A proline one residue from the C terminus of the target stood out in the binding site, surrounded by side chains from a single antibody loop. The target was the ferrous iron transporter FeoA-like domain-containing protein from Chromatiaceae, possibly one domain of it, and the binder was an antibody Fv. All structures and binding effects here were computed, not measured.

Target sequence: MDQRVSTSLTLAQLPVGACAVVTRIVGGHELHRKLRGLGIRLGTELRVEHRRGSGLVVSAGNTRIALGGGIVEKLTVSRLDQPS

Starting design: VH: DVQLQESGPSLVKPSQTLSLTCSVTGDTRFIYRWSWIRKFPGNRLEYMGFVTSNGSTYYNPSLKSRISITRDTSKNQYYLDLNSVTTEDTATYYCANSLLDYWGQGTLVTVSA VL: DIVLTQSPATLSVTPGNSVSLSCRASQSVDEQLHWYQQKSHESPRLLIKYAEIRASGIPSRFSGSGSGTDFTLSINSVETEDFGMYFCQQSRYKPFTFGGGTKLEIK

Co-folded model of the target and the binder:
Amino acid sequence: MDQRVSTSLTLAQLPVGACAVVTRIVGGHELHRKLRGLGIRLGTELRVEHRRGSGLVVSAGNTRIALGGGIVEKLTVSRLDQPS
Amino acid sequence: DVQLQESGPSLVKPSQTLSLTCSVTGDTRFIYRWSWIRKFPGNRLEYMGFVTSNGSTYYNPSLKSRISITRDTSKNQYYLDLNSVTTEDTATYYCANSLLDYWGQGTLVTVSA
Amino acid sequence: DIVLTQSPATLSVTPGNSVSLSCRASQSVDEQLHWYQQKSHESPRLLIKYAEIRASGIPSRFSGSGSGTDFTLSINSVETEDFGMYFCQQSRYKPFTFGGGTKLEIK
């Protein structure tokens, strides 16, 4: 168990330039529906483009999405640009 | 869309180094890691490791220090080296993208005297 | 390592009937469980990602369910092109691991 460390972070914790995949959305049905309308669901790959206050601007492919601080804390991600 | 293709020798002798190339074409702007996977006779799949777009690597501990995954970004090529092979390394080798949704066609490597 | 146990090892089915394939993880992998099809002489093909999300281009007769340790791939009204091997794969813990596979064959 201890040998199999999985890196699981919130989107809020990522530095600018980090690339990650959404592995969990912590919230109710309304949040899931809102994010899906923005193109964000489990398996969506994101790059952090800019930090704005407690929120972030991310890109999913060619699409840029602004996410508020309350939302970025509810997205669990796994980094794709690091080994851990 | 991306296309991946493995190339390299189909026969390698025990104790030698198995060296394979993954050649990638298409739009790679949003692919952040490149993986190697192998399938043994009997349908057992093993994840071998990856290299990231910034050059960092991860290797399955089962391969210990025998494995090396490198890249040449100017050629869009990704390389697998597996040292000190035995007949137990006989498998079909695949390369794949970050989330394993694009795979190469695979190349069978037989390790035999 | 996380062990993924697939059952049954072989499933014989008449085309037109529906089947379910099981994957059980040795510990929770949350929703990070993925399903692949591999036909003879082909590369693996992603069917379902994150337990229940169909990959692009996958027919609606394929569906996935489950979370944690118990996962199911369902194929409604099996077609002749569906015969082959099916593998589950987890991505929560490194090393990523695959199940041993279920062979779907014509009855």

Residues are numbered sequentially along each chain, with HC and LC marking the antibody's heavy and light chains. Initially, HC F50, S56 and Y58 in CDR-H2 packed on that proline, target P83, and LC K94 hydrogen-bonded to its backbone. HC Y32 and R33 met target L80, while LC Y50 and I53 covered the patch around target L42. Each mutant was made from and compared with the working design, the best so far.

The mutant combining HC T52K, HC L99K and LC Y50G was predicted to bind much more weakly. It had no reliable pose. Previously, HC T52 had packed on target D81 and Q82, HC L99 on target V21 and E45, and LC Y50 on target T23, L42 and G43. Losing a ring and placing lysines at two packing positions probably outweighed any attraction to the nearby acids.

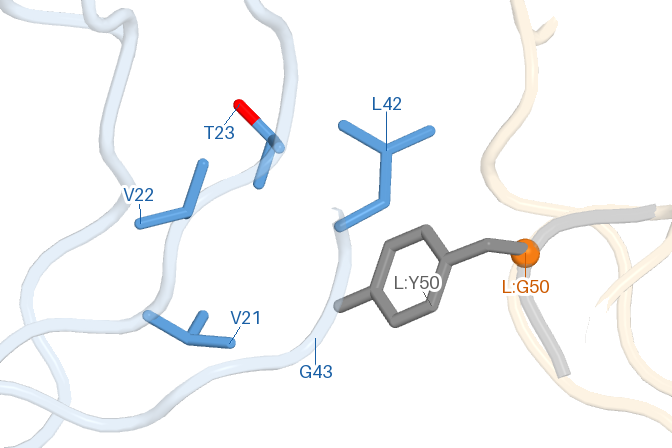
LC Y50G, laid onto the earlier pose, beside target T23, L42 and G43, with the old side chain gray, the new orange and target residues blue. Only one of the repeated predictions is pictured each time, with dashes for its possible hydrogen bonds; the text follows the consensus of the predictions, so the two can differ.

With HC F30L, HC S56R and LC R92I, predicted binding was weaker. In CDR-H1, leucine kept the phenylalanine's contact with target G61 but lost N62, perhaps through its shorter reach. HC R56 still packed on target P83. LC I92 packed on target R4 and paired backbones with V5, but these and other new contacts with the target's N terminus brought no net benefit.

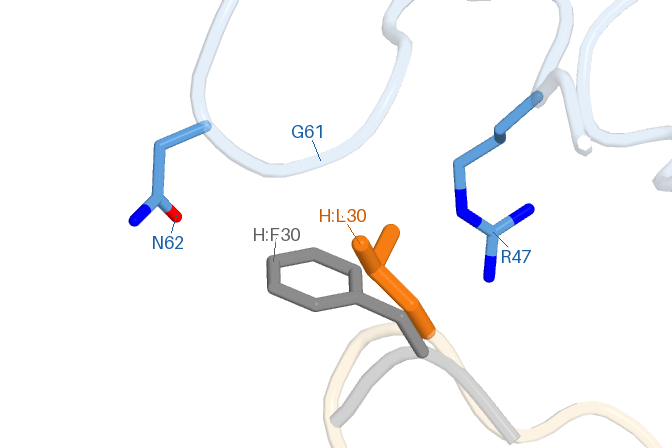
HC F30L beside target R47, G61 and N62.

HC S53Y, LC R92E and LC K94T gave much weaker predicted binding. No pose could be assigned confidently. Of the original residues, only LC K94 in CDR-L3 had made a firm contact, and threonine may have been too short to replace its bond to the target P83 backbone.

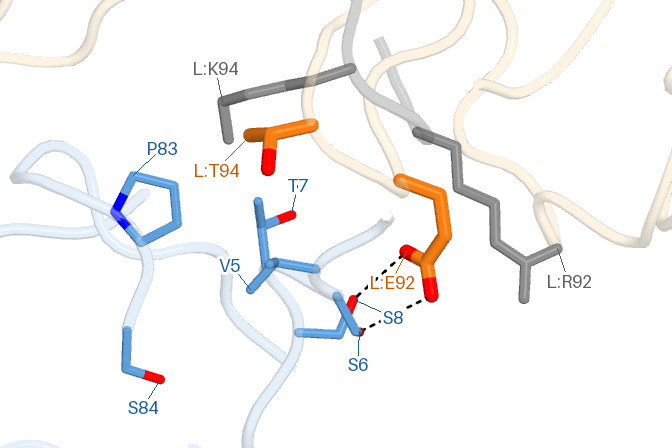
LC K94T and R92E near target S6, P83 and S84.

The mutant carrying HC S56G, T57A and D101T was predicted to bind more tightly. The contacts did not explain this: glycine only grazed target P83 where serine had packed on it, HC 57 remained marginal, and HC 101 made no steady contact before or after. All three changes entered the working design.

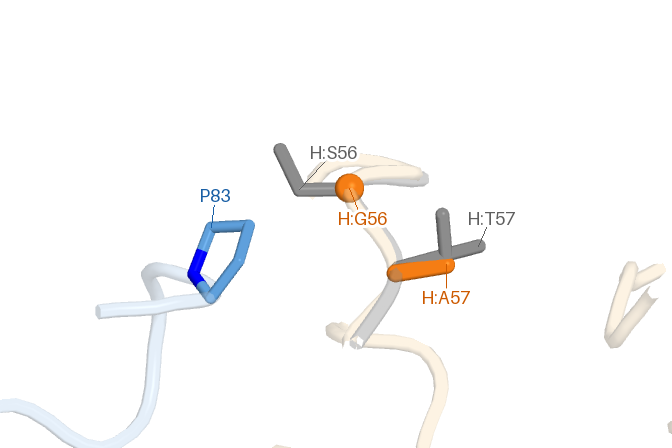
HC S56G and T57A beside target P83.

Much weaker binding was predicted for HC F30L, HC Y58R and LC D30F. HC L30 again missed target N62, and LC F30 lost the aspartate's salt bridge to target R24 without finding another partner. HC R58 still packed on target P83, although an aromatic face generally suits a proline ring better.

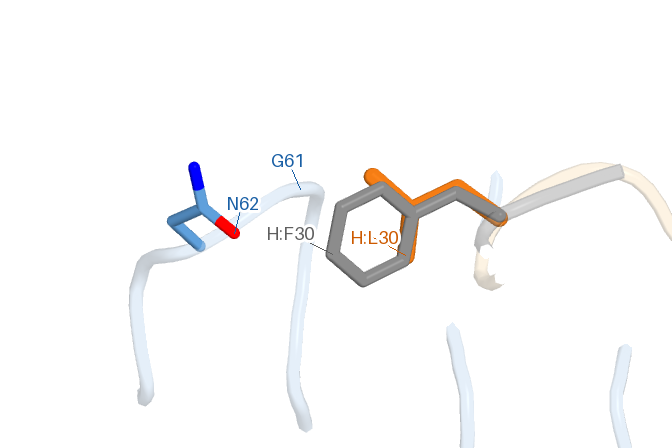
HC F30L beside target G61 and N62.

Combining HC F50I, LC D30E and LC Y50I also weakened predicted binding greatly. HC I50 left target P83, and LC I50 kept target T23 but lost L42 and G43, suggesting that isoleucine could not cover the same surface as either ring. LC E30 kept its charge but traded the target R24 salt bridge for a hydrogen bond to target S8.

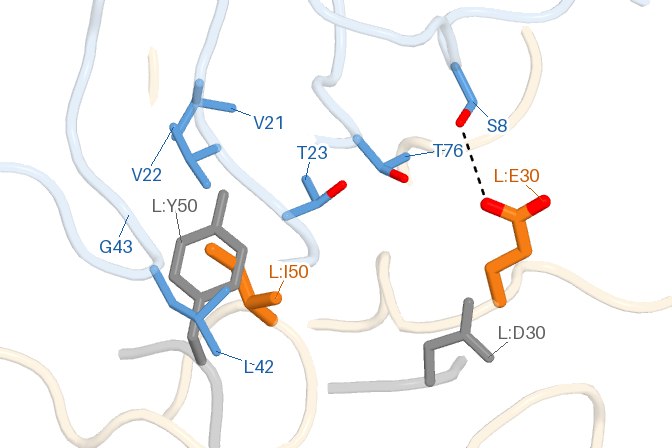
LC Y50I and D30E near target S8, T23, L42 and G43.

The HC R29Y, LC D30T and LC Y50V mutant was predicted to bind far more weakly. Its placement was uncertain. HC R29 had only brushed target N62, so the likelier costs were removing the charge facing target R24 and shrinking the CDR-L2 ring over target L42.

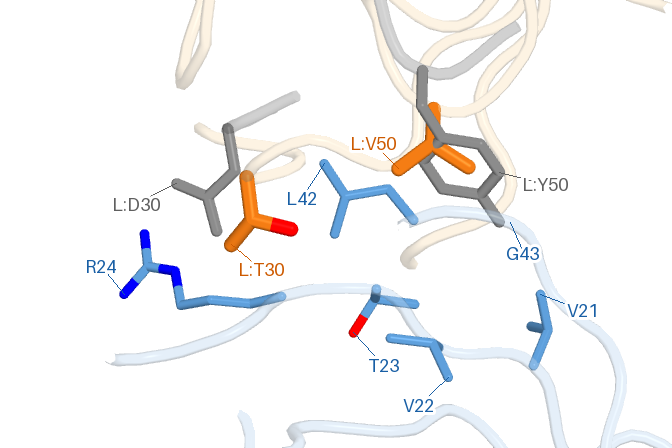
LC Y50V and D30T near target T23, R24, L42 and G43.

For HC R33L, HC S53G and LC E31G, predicted binding was much weaker. The model found no dependable pose. In the working design, HC R33 packed on target L80, while LC E31 formed a salt bridge with target R24 and packed on L42. Glycine could supply neither of the glutamate's contacts, and two added glycines may have loosened the loops.

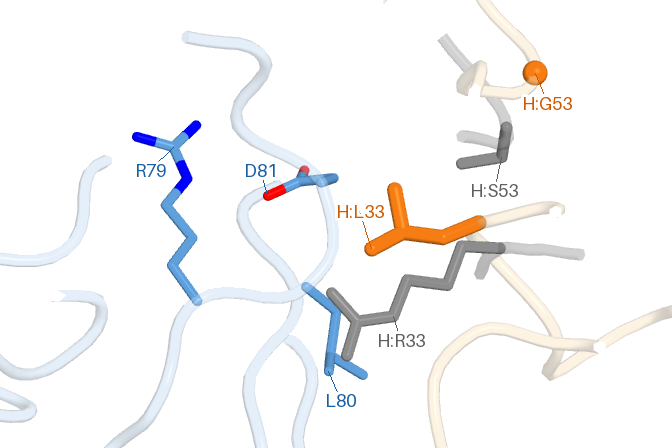
HC R33L and S53G near target R79, L80 and D81.

HC R29I, F50W and A57L together were predicted to bind much more weakly. Tryptophan lost the packing on target P83 and merely skimmed Q82, suggesting that ring size mattered as well as aromatic character. HC I29 made no steady contact, and HC L57 stayed marginal despite its bulk.

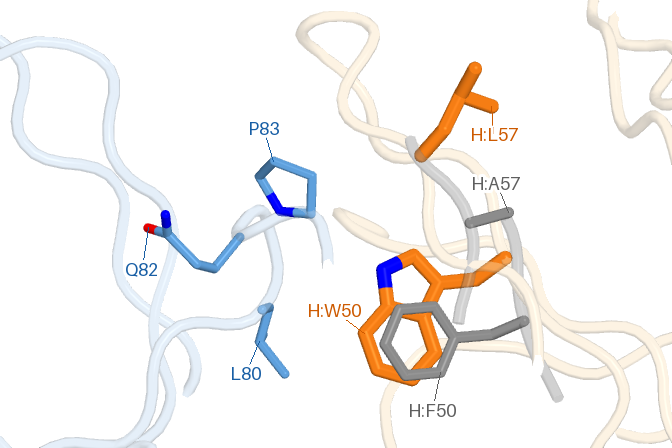
HC F50W and A57L near target L80, Q82 and P83.

Weaker binding was predicted with HC F30L, LC I53L and LC Y93E. HC L30 once more lost target N62. LC L53 held target L42 but not R41, possibly because its branch point differs from isoleucine's, and LC E93 lost the tyrosine's faint touch on target S6.

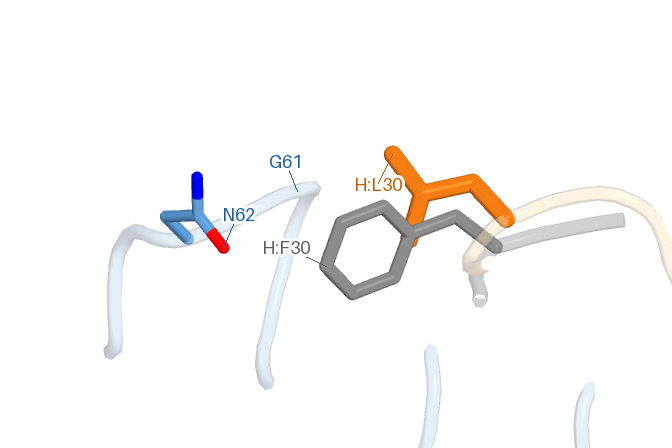
HC F30L beside target G61 and N62.

The mutant with HC S53Y, LC D30G and LC K94L was predicted to bind more weakly. HC Y53 gained packing on target C19 and D81, but the other changes removed polar contacts. LC G30 lost the salt bridge to target R24, and leucine, with no side-chain donor, lost the lysine's hydrogen bonds to the backbone of target P83 and S84.

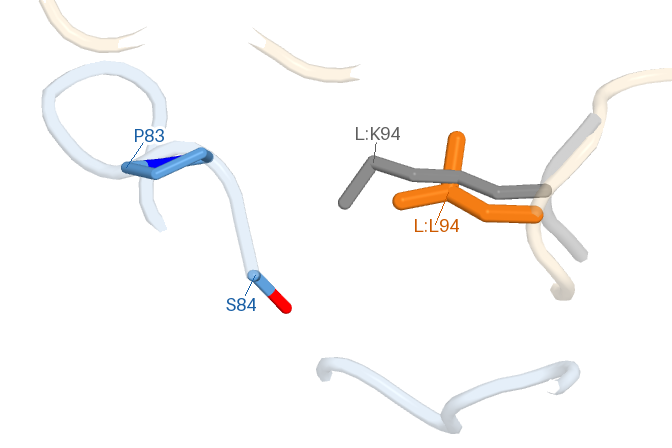
LC K94L beside target P83 and S84.

Predicted binding became far weaker with HC F50V, HC G56T and LC Y50Q. No convincing pose emerged. The rings on target P83 and L42 had both been replaced, and a small valine and a polar glutamine were probably poor substitutes. HC G56 had made little contact.

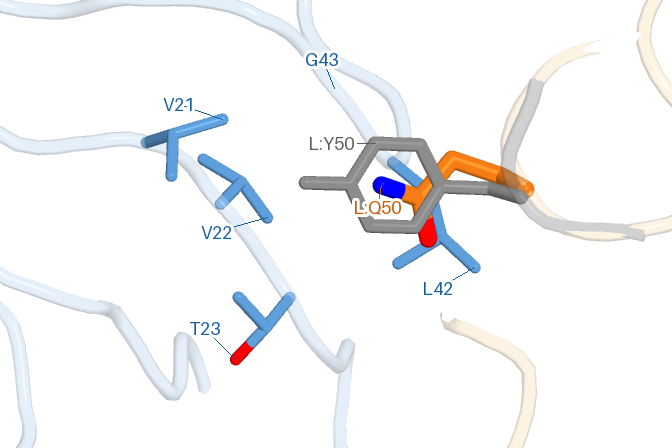
LC Y50Q, laid onto the earlier pose, beside target T23, L42 and G43.

HC R33Y, HC Y58N and LC E31D yielded a mutant predicted to bind much more weakly. Its pose was unresolved. The changes altered the packing partners of target L80, P83 and L42 at once, and aspartate, though still acidic, may have lacked the reach of LC E31.

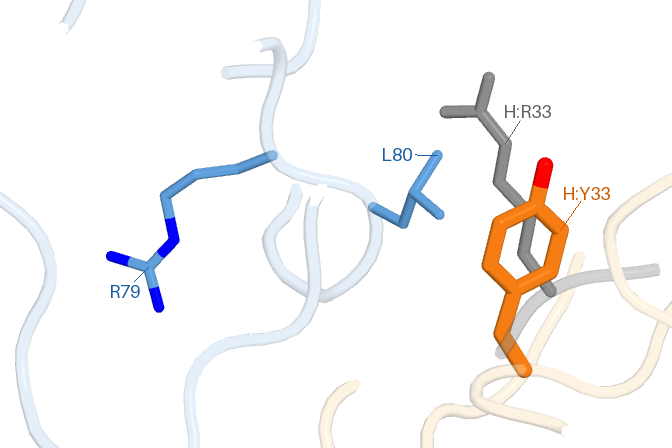
HC R33Y beside target R79 and L80.

With HC Y32R, LC D30L and LC I53L, the antibody was predicted to bind more weakly. HC R32 kept the packing on target C19 and L80 but brought a positive charge close to target R47, a likely repulsion. LC L30 packed on target R24 without a salt bridge, and LC L53 again lost target R41.

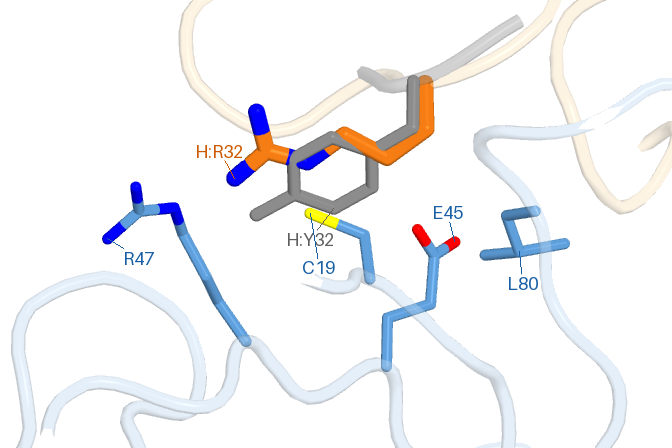
HC Y32R near target C19, E45, R47 and L80.

Tighter binding was predicted for HC Y32P, HC T52V and LC K94R. Proline kept target C19 and L80 and added D81, while valine, similar in shape to threonine, retained target D81 and Q82. LC R94 kept a hydrogen bond to the target P83 backbone, lost the one to S84 and paired backbones with target R4. HC F30 gained packing on target R47 and HC R33 bonded to the backbone of target R79 and L80, although HC N54 lost its bond to target D81. Proline may have stiffened CDR-H1 favorably, but no change was tested alone. All three were kept.

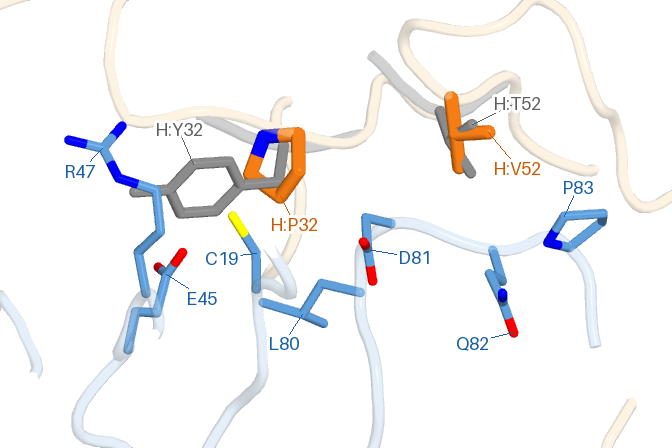
HC Y32P and T52V near target C19, L80, D81 and Q82.

This mutant was the best overall, with a confidently modelled interface and much tighter predicted binding than the start. It carried HC Y32P, T52V, S56G, T57A and D101T, and LC K94R.

Final design: VH: DVQLQESGPSLVKPSQTLSLTCSVTGDTRFIPRWSWIRKFPGNRLEYMGFVVSNGGAYYNPSLKSRISITRDTSKNQYYLDLNSVTTEDTATYYCANSLLTYWGQGTLVTVSA VL: DIVLTQSPATLSVTPGNSVSLSCRASQSVDEQLHWYQQKSHESPRLLIKYAEIRASGIPSRFSGSGSGTDFTLSINSVETEDFGMYFCQQSRYRPFTFGGGTKLEIK

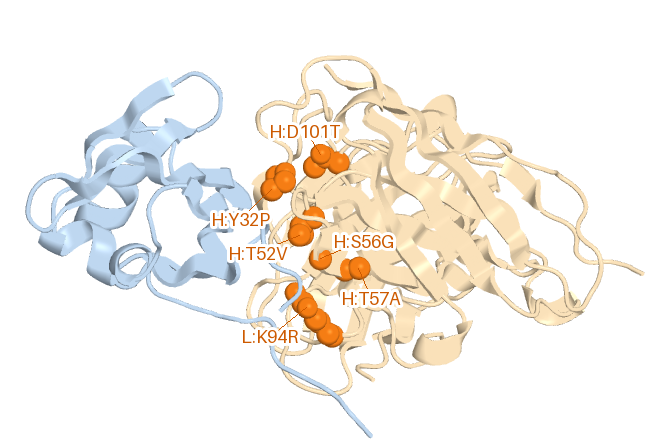
The final complex, with the target pale blue, the binder pale orange and side chains differing from the start as orange spheres.

Although changes were always grouped, the predictions favored a consistent pattern. Along the target's C-terminal tail, they favored phenylalanine at HC 50 on P83, arginine at HC 33 for the R79 and L80 backbone, compact uncharged residues at HC 32 and 52, and a long basic donor at LC 94. Elsewhere they favored phenylalanine at HC 30 on target G61 and N62, leucine at HC 99 on target V21, and LC E31, Y50 and I53 around target L42. They argued against replacing the ring at HC 30 or either position 50, putting positive charge near target R47, or changing LC D30, although its salt bridge was not among the final contacts.